Mutating a nanobody against a cupin domain protein

The target is a cupin domain-containing protein from Desulfovibrionaceae.

Target sequence: MAGQQDQSPHYAIAGRQSIVETPDVRVTLMTLAPGEATPWHSHSAITDTAFRLDGEVEVQAREPEEAIRLLPGEPCRMEPGRAHRVVNAGQTHCRFLLVQGVGPYDFLKV

Starting nanobody, numbered sequentially rather than by an antibody scheme: DVQLQESGGGLVQAGGSLRLSCAASGSTLDDGDVGWWRQAPGKEREFVARIIFVRIVFLADSVKGRFTISIDSAENTLALQMNRLKPEDTAVYYCFALLDRTYWGQGTQVTVSS

Folding the sequences together gives this model.
């Protein structure tokens, strides 16, 4: 399958490594330096599922307002349409695995 | 552009209290992720406290029970109440606001004498 899907959005973070990319599933290793965060965003069709790998990773969401500090082994899911972002809540670089699917990818900055 | 200005630093005796303030312009703090980091001489900057959506509070373990963070929405200021201060709390304290990116204040010196 040619890579015809939307490319990962460009914003300044310490690292982003694609692990899997298919038409309907993306898996990305994300690295945030202290003070970094993804933009506030939502997706129209896919669910974001985040897994903490190291450091302090926090998912912030709206409607309802939440700040969820990720625990090892626990997935954090953001359903389609829900605005959220991922924040480095610690003093060192953090990493999380981001599983996005199943369905067509978009990135709706809010 | 967002600007943050700290005030309230100074010299205080161990066991004393100090209240830091951070005035924000260019954005409201009510929707933000805002807080304080500090840096002692020769050390890396370290997290102190943060408040999100005006109500969700995180504190570093070393300051739990001694420091309180709050927002005055009417004045658009962030405050850090520091009680039972120790010499180890001596540092430059920086206000931050995470909006589209992280904005930092200039810092205010806190010195705790024994």
């Amino acid at each position: 399958m040619a890579g015809q899907q939307d490319q990962s959005p460009h914003y300044a973070i310490a690292g982003r490594q694609s692990i899997v990319e298919t038409p309907d599933v993306r898996v990305t290793l994300m690295t945030l330096a202290p003070g970094e965060a993804t933009p506030w965003h939502s997706h129209s069709a896919i669910t974001d599922t985040a897994f903490r790998l190291d450091g302090e990773v926090e998912v912030q969401a709206r409607e309802p307002e939440e700040a969820i500090r990720l625990l090892p082994g626990e997935p954090c899911r953001m359903e389609p349409g829900r605005a959220h972002r991922v924040v480095n809540a610690g003093q060192t670089h953090c990493r999380f695995l981001l599983v996005q699917g199943v369905g067509p990818y978009d990135f709706l900055k809010v | 552009d967002v600007q943050l200005q700290e005030s309230g630093g100074g010299l205080v005796q161990a066991g004393g209290s100090l209240r830091l303030s951070c005035a924000a312009s260019g954005s409201t703090l009510d929707d933000g992720d805002v807080g304080w980091w500090r840096q002692a001489p020769g050390k890396e900057r370290e997290f102190v406290a943060r408040i999100i959506f005006v109500r969700i509070v995180f504190l570093a373990d070393s300051v739990k029970g001694r420091f309180t963070i709050s927002i005055d929405s009417a004045e658009n200021t962030l405050a850090l109440q520091m009680n039972r201060l120790k010499p180890e709390d001596t540092a430059v304290y920086y206000c931050f606001a995470l909006l589209d990116r992280t904005y930092w204040g200039q810092g205010t010196q806190v010195t705790v004498s024994s």

All structures and effects described here come from computation, not from experiment.

Candidate 1. In this binder, mutating Phe53 to Ile in CDR2 and Leu98 to Glu in CDR3 is predicted to reduce binding. The pair trades an aromatic ring for a branched chain and a hydrophobic group for a charge. Neither this candidate nor the starting design can be placed reliably on the target, so contacts cannot explain the difference. The starting design remains the incumbent, the best design so far.

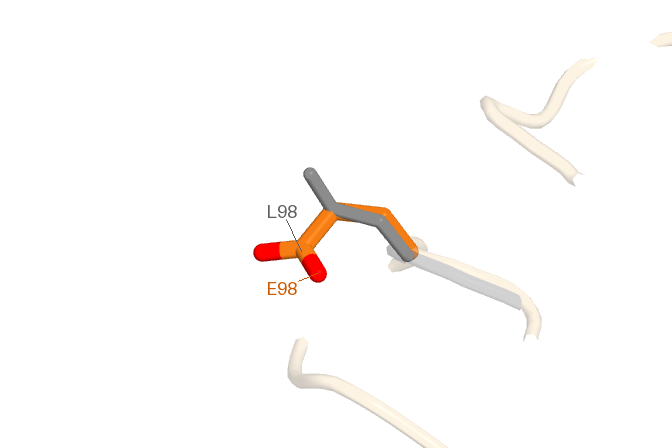
Leu98 to Glu, with the old binder laid onto the new pose and no target residue near enough to draw; close-ups show old side chains in gray, new ones in orange and target residues in blue. Each close-up shows one of several predicted models, with close polar atoms joined by dashes; the discussion ignores those that don't recur across predictions.

Candidate 2. The model says that Asp33 to Gly in CDR1, together with Leu98 to Ile, weakens the interface. Glycine removes a charge and loosens the backbone, while isoleucine moves the branch point closer to the main chain. The binder's position is still uncertain, and the two effects cannot be separated.

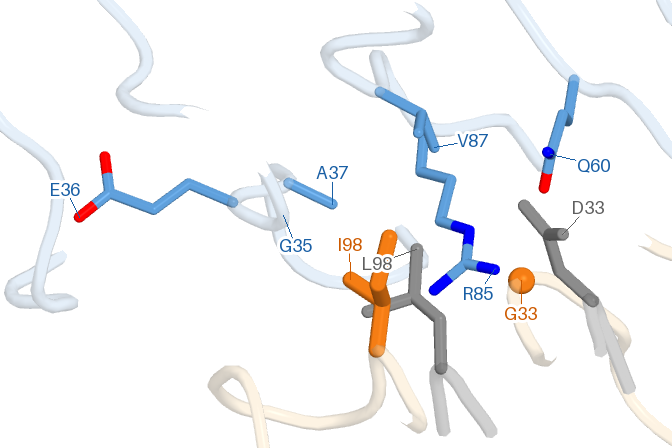
Leu98 to Ile and Asp33 to Gly, with target residues including Ala37, Gln60, Arg85 and Val87.

Candidate 3. The predicted binding outcome for Phe58 to Met in CDR2 and Leu98 to Val, compared with the incumbent, is a loss. Both positions stay hydrophobic, but one gives up its ring and the other becomes shorter. No dependable binding geometry emerges to show which matters.

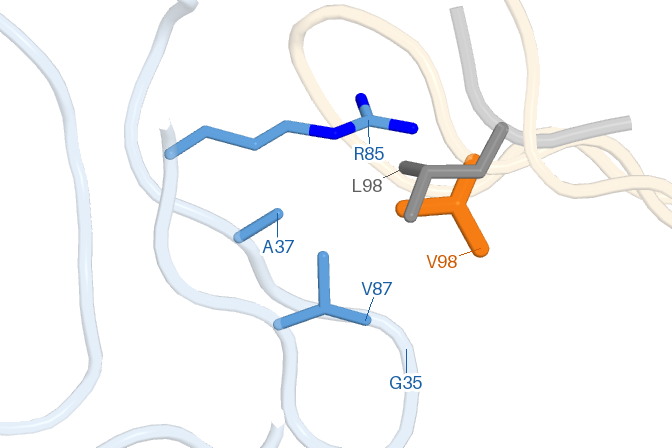
Leu98 to Val, with target Gly35, Ala37, Arg85 and Val87.

Candidate 4. Bearing Phe53 to Tyr and, in CDR3, Leu99 to Asp, the binder is expected to bind the target less strongly. Both mutations add polarity, which can be costly if the new groups are buried without partners. With the complex unresolved, that is only a possibility.

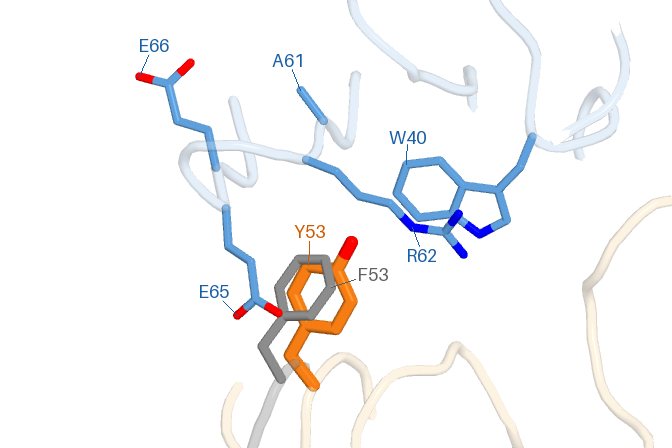
Phe53 to Tyr, with target residues including Trp40, Arg62 and Glu65.

Candidate 5. In this binder, Thr28 to Ile in CDR1 with Ile56 to Asn in CDR2 reduces predicted binding. One loop gains a hydrophobic side chain and the other loses one. There are again no trustworthy contacts to account for the result.

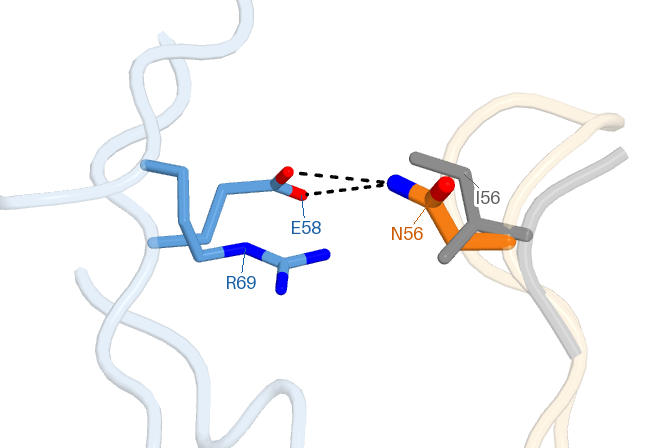
Ile56 to Asn, with the old binder laid onto the new pose, beside target Glu58 and Arg69.

Candidate 6. According to the model, Ile56 to Asp and Phe58 to Tyr weaken the interface. They add a negative charge and a hydroxyl group to a hydrophobic stretch of CDR2. What these groups would face is unclear, because the binder has no settled placement.

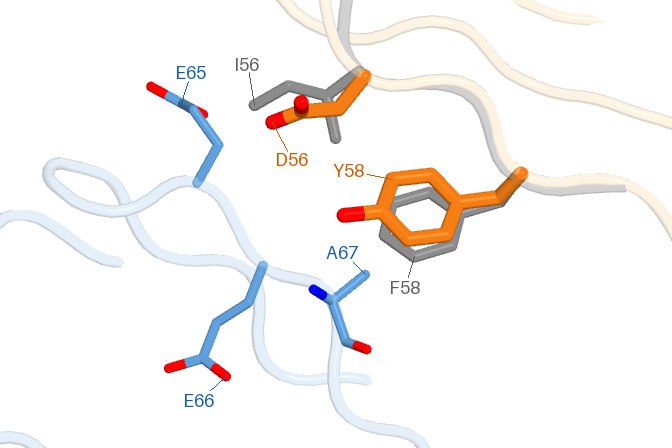
Phe58 to Tyr and Ile56 to Asp, with the old binder laid onto the new pose, beside target Glu65, Glu66 and Ala67.

Candidate 7. For Ile56 to Tyr alone, the computed outcome against the incumbent is a loss. Here the effect belongs to one position, where a large aromatic side chain does less well than a compact aliphatic one. The docking remains too uncertain to show why.

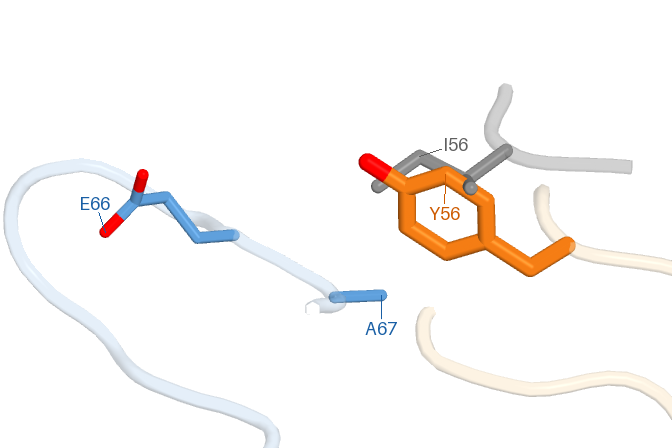
Ile56 to Tyr, with target Glu66 and Ala67.

Candidate 8. Bearing the single mutation Leu98 to Tyr, the binder is predicted to bind less strongly. Glutamate, isoleucine, valine and tyrosine at this position have now all appeared in poorer candidates, although only tyrosine is tested alone. This hints at a preference for leucine, without a reliable structure to support it. The starting design is still the incumbent.

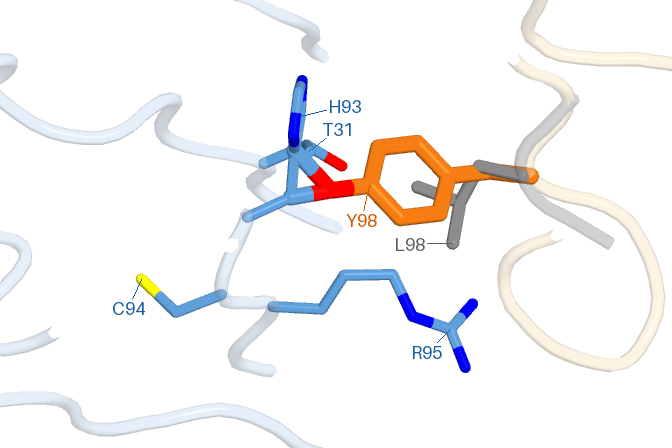
Leu98 to Tyr, with the old binder laid onto the new pose, beside target Thr31, His93, Cys94 and Arg95.

Candidate 9. In this binder, Leu99 to Val is predicted to boost binding. The nanobody now takes up a well-defined position, with the backbone of Val99 hydrogen bonding to Arg85 on a target strand. Because the bond uses the main chain, the side chain's contribution is probably indirect. Valine favors an extended backbone and may help CDR3 hold a suitable shape. This candidate becomes the incumbent.

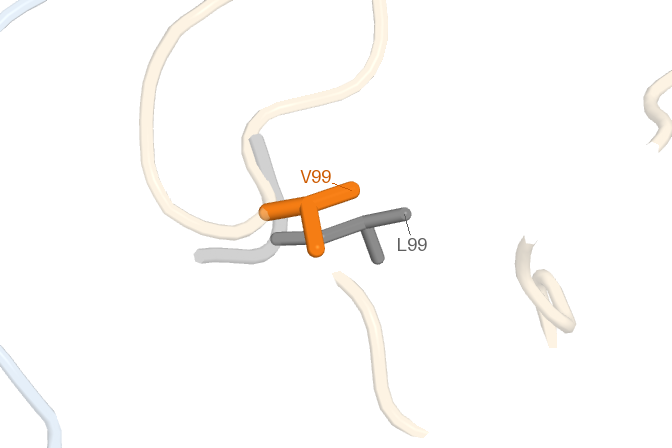
Leu99 to Val, with no target residue close enough to be drawn.

Candidate 10. The model says that Asp31 to Gly in CDR1 leaves the interface about as strong as before. Asp31 only grazes Arg62 in a target loop, and glycine makes no lasting contact. The binder's Phe53 also loses its contact with Arg62. Since both go at little apparent cost, this arginine seems peripheral. The mutation is not kept.

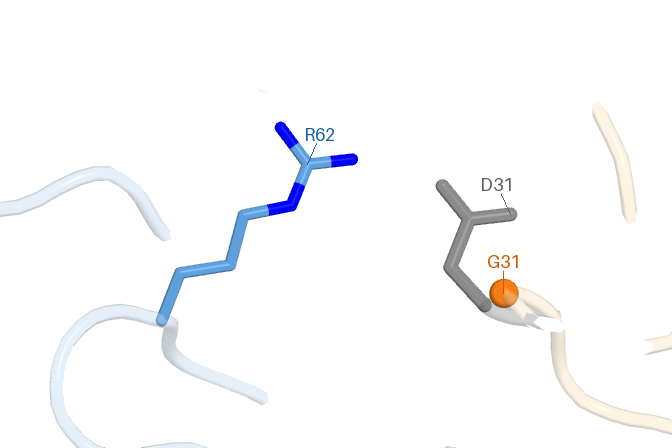
Asp31 to Gly, with target Arg62.

Candidate 11. The predicted outcome for Arg55 to Lys in CDR2, relative to the incumbent, is a wash. Arginine forms a salt bridge with Glu65 in a target loop and a hydrogen bond to that residue's backbone. Lysine keeps the salt bridge and lies against Glu65, but gives up the backbone bond. Either positive side chain appears to serve, and the incumbent keeps Arg55.

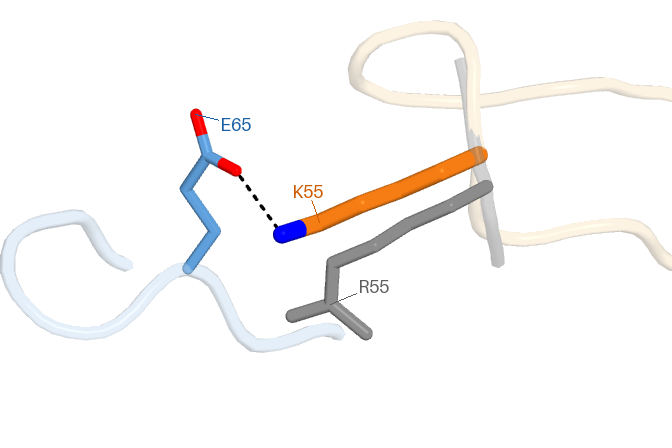
Arg55 to Lys, with target Glu65.

Candidate 12. Bearing both Ile52 to Leu and Arg55 to Lys in CDR2, the binder is expected to bind more strongly. Ile52 rests against Gln60 on a target strand, and leucine keeps that contact while also reaching Ala67. Lys55 again pairs with Glu65, while the binder's Ile56 loses contact with target Glu66 and Ala67. Lysine alone makes little difference, so the gain probably comes from Leu52, whose more distant branch point may fit this surface better. Both mutations enter the incumbent.

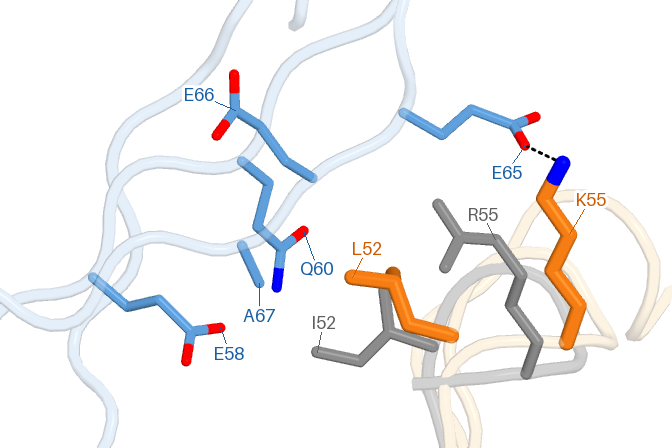
Ile52 to Leu and Arg55 to Lys, with target Glu58, Gln60, Glu65, Glu66 and Ala67.

Candidate 13. In this binder, Phe58 to Ala boosts predicted binding. The phenyl ring only brushes target Ala67, and alanine has no persistent contact at all. Elsewhere, the binder's Ile56 regains target Glu66 and its framework residue Trp37 meets target Gly90, while Leu52 loses Ala67. Removing a bulky group that contributes little may let its neighbors settle more favorably. Ala58 is carried forward.

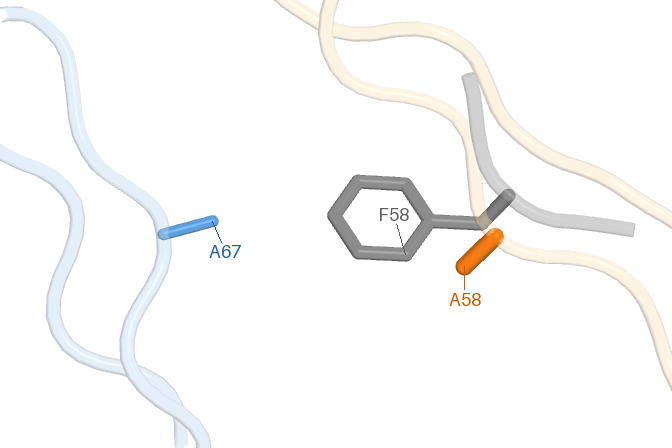
Phe58 to Ala, with target Ala67.

Candidate 14. The model says that Asp31 to Met and Asp33 to Asn, both in CDR1, greatly weaken the interface. In the incumbent, Asp31 makes glancing contact with target Arg62, and Asp33 hydrogen bonds to target Gln60 while lying near the like charge of target Glu58. Asparagine might seem a way to keep the bond and remove the repulsion, yet the candidate loses its defined placement altogether. Candidate 10 shows that Asp31 can be spared, which casts suspicion on the change at 33, but the bulk of methionine could also be responsible. Both aspartates stay.

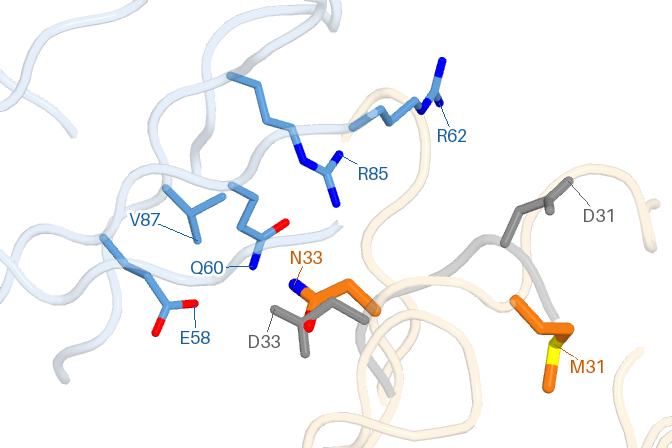
Asp33 to Asn and Asp31 to Met, with target Glu58, Gln60, Arg62, Arg85 and Val87.

Candidate 15. Against the incumbent, the computed outcome for Lys55 to Val and Leu98 to Gly is a large loss. Lys55 supplies the salt bridge to target Glu65, and Leu98 covers a patch formed by target Ala37, Arg85 and Val87. Valine cannot pair with a charge, and glycine has no side chain to bury. The model can no longer seat the binder with confidence. Either mutation could plausibly do this damage, and neither is kept.

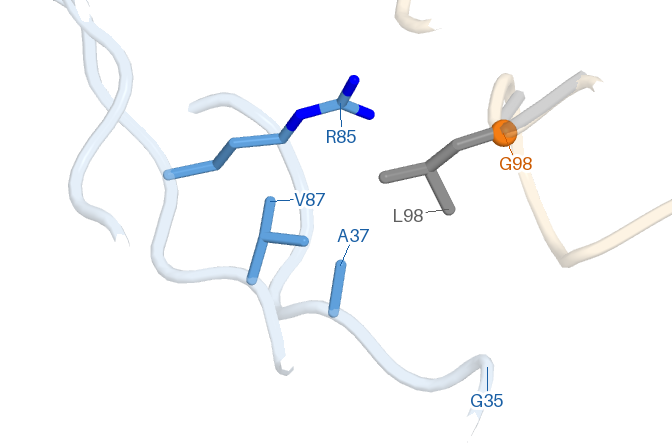
Leu98 to Gly, with the variant laid onto the earlier design's pose, beside target Gly35, Ala37, Arg85 and Val87.

Candidate 16. Bearing Ile56 to His, the binder is predicted to bind far less strongly. Isoleucine lies along target Glu65 and Glu66, whereas histidine touches Ala67 instead, and the binder's Lys55 loses its packing against Glu65. Glutamates have nonpolar stems as well as charged tips, and an aliphatic side chain may fit those stems better than a flat, polar ring does. This agrees with the earlier losses involving asparagine, aspartate and tyrosine here. The incumbent keeps Ile56.

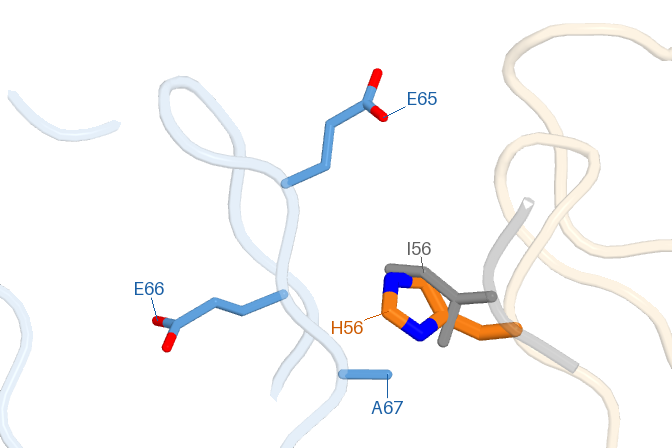
Ile56 to His, with target Glu65, Glu66 and Ala67.

Candidate 17. In this binder, Phe53 to Leu together with Ile56 to Leu is predicted to boost binding. Phe53 touches target Trp40, Arg62 and Glu65, and Leu53 keeps Trp40 and Glu65. Leu56 preserves the contacts with Glu65 and Glu66. Elsewhere, the binder's Trp37 leaves target Gly90, and its Arg50 is no longer close to the like charge of target Arg69. A better aliphatic fit or relief of that repulsion could explain the gain, and neither mutation can be credited alone. Both are carried forward.

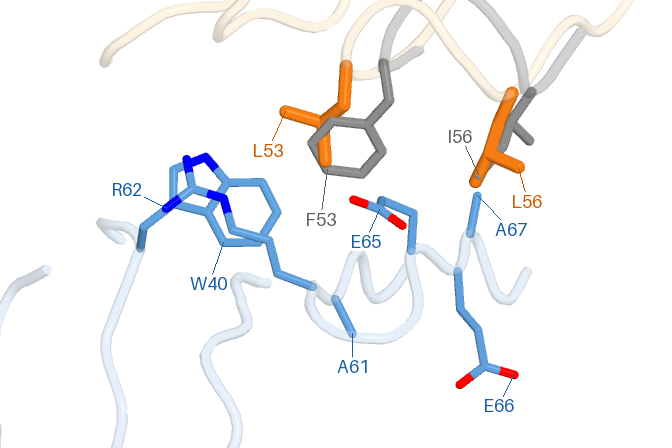
Phe53 to Leu and Ile56 to Leu, with target residues including Trp40, Arg62, Glu65 and Glu66.

Candidate 18. According to the model, Lys55 to Arg and Val99 to Leu, which restore two starting residues, weaken the interface. Arg55 retains the packing and salt bridge with target Glu65, and Leu99 retains the backbone hydrogen bond to target Arg85, so the contacts do not explain the loss. The single mutations in candidates 9 and 11 point to position 99 as the likelier cause. The incumbent stands.

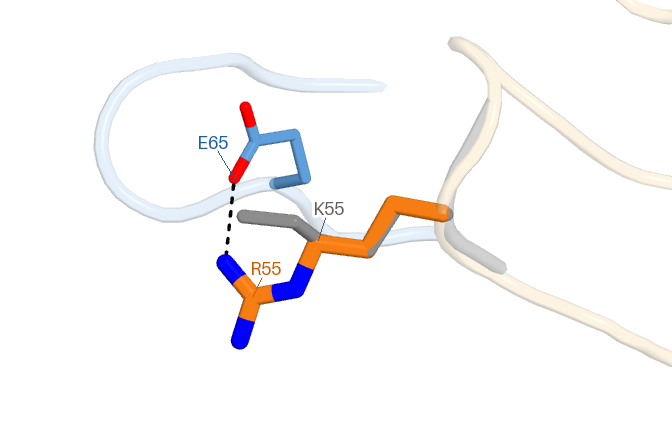
Lys55 to Arg, with target Glu65.

The best design overall is candidate 17, which carries Ile52 to Leu, Phe53 to Leu, Arg55 to Lys, Ile56 to Leu, Phe58 to Ala and Leu99 to Val. Its predicted binding is far better than that of the starting design, and its interface is modelled with confidence.

Final sequence: DVQLQESGGGLVQAGGSLRLSCAASGSTLDDGDVGWWRQAPGKEREFVARILLVKLVALADSVKGRFTISIDSAENTLALQMNRLKPEDTAVYYCFALVDRTYWGQGTQVTVSS

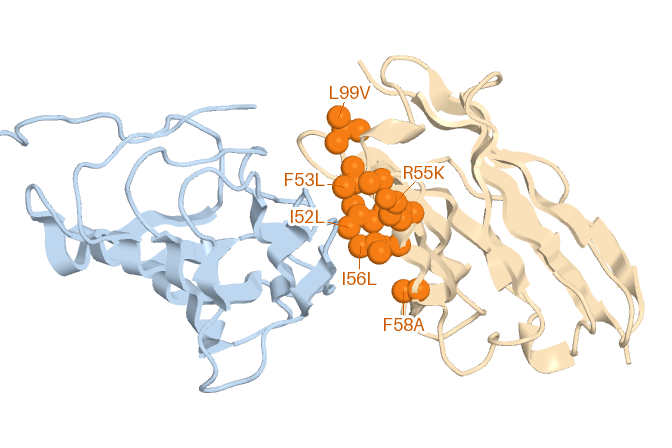
The whole final complex, with the target in pale blue, the binder in pale orange and the side chains that differ from the start as orange spheres.

Against this target, the predictions favor a CDR2 built from aliphatic side chains and well-placed positive charges. Leucines at binder positions 52, 53 and 56 cover target Gln60, Trp40, Glu65 and Glu66. Lysine or arginine at 55 pairs with target Glu65, and Arg50, which is never varied, pairs with target Glu58. Position 58 does better with alanine than with phenylalanine.

In CDR3, the predictions favor leucine at 98, lying against target Arg85 and Val87, and valine at 99, whose backbone bonds to Arg85. In CDR1, Asp33 bonds to target Gln60 and seems worth keeping despite the nearby Glu58. The remaining contacts are untested by mutation: the binder's Thr102 makes a main-chain hydrogen bond with target Gly35, and its framework residues Trp37 and Arg45 meet target Gln91.

The predictions argue against polar or aromatic side chains at binder position 56 and against replacing Leu98. They also disfavor removing the charge at 55 along with the side chain at 98, or changing Asp31 and Asp33 to methionine and asparagine together. Glancing contacts with target Arg62 and Ala67 appear expendable.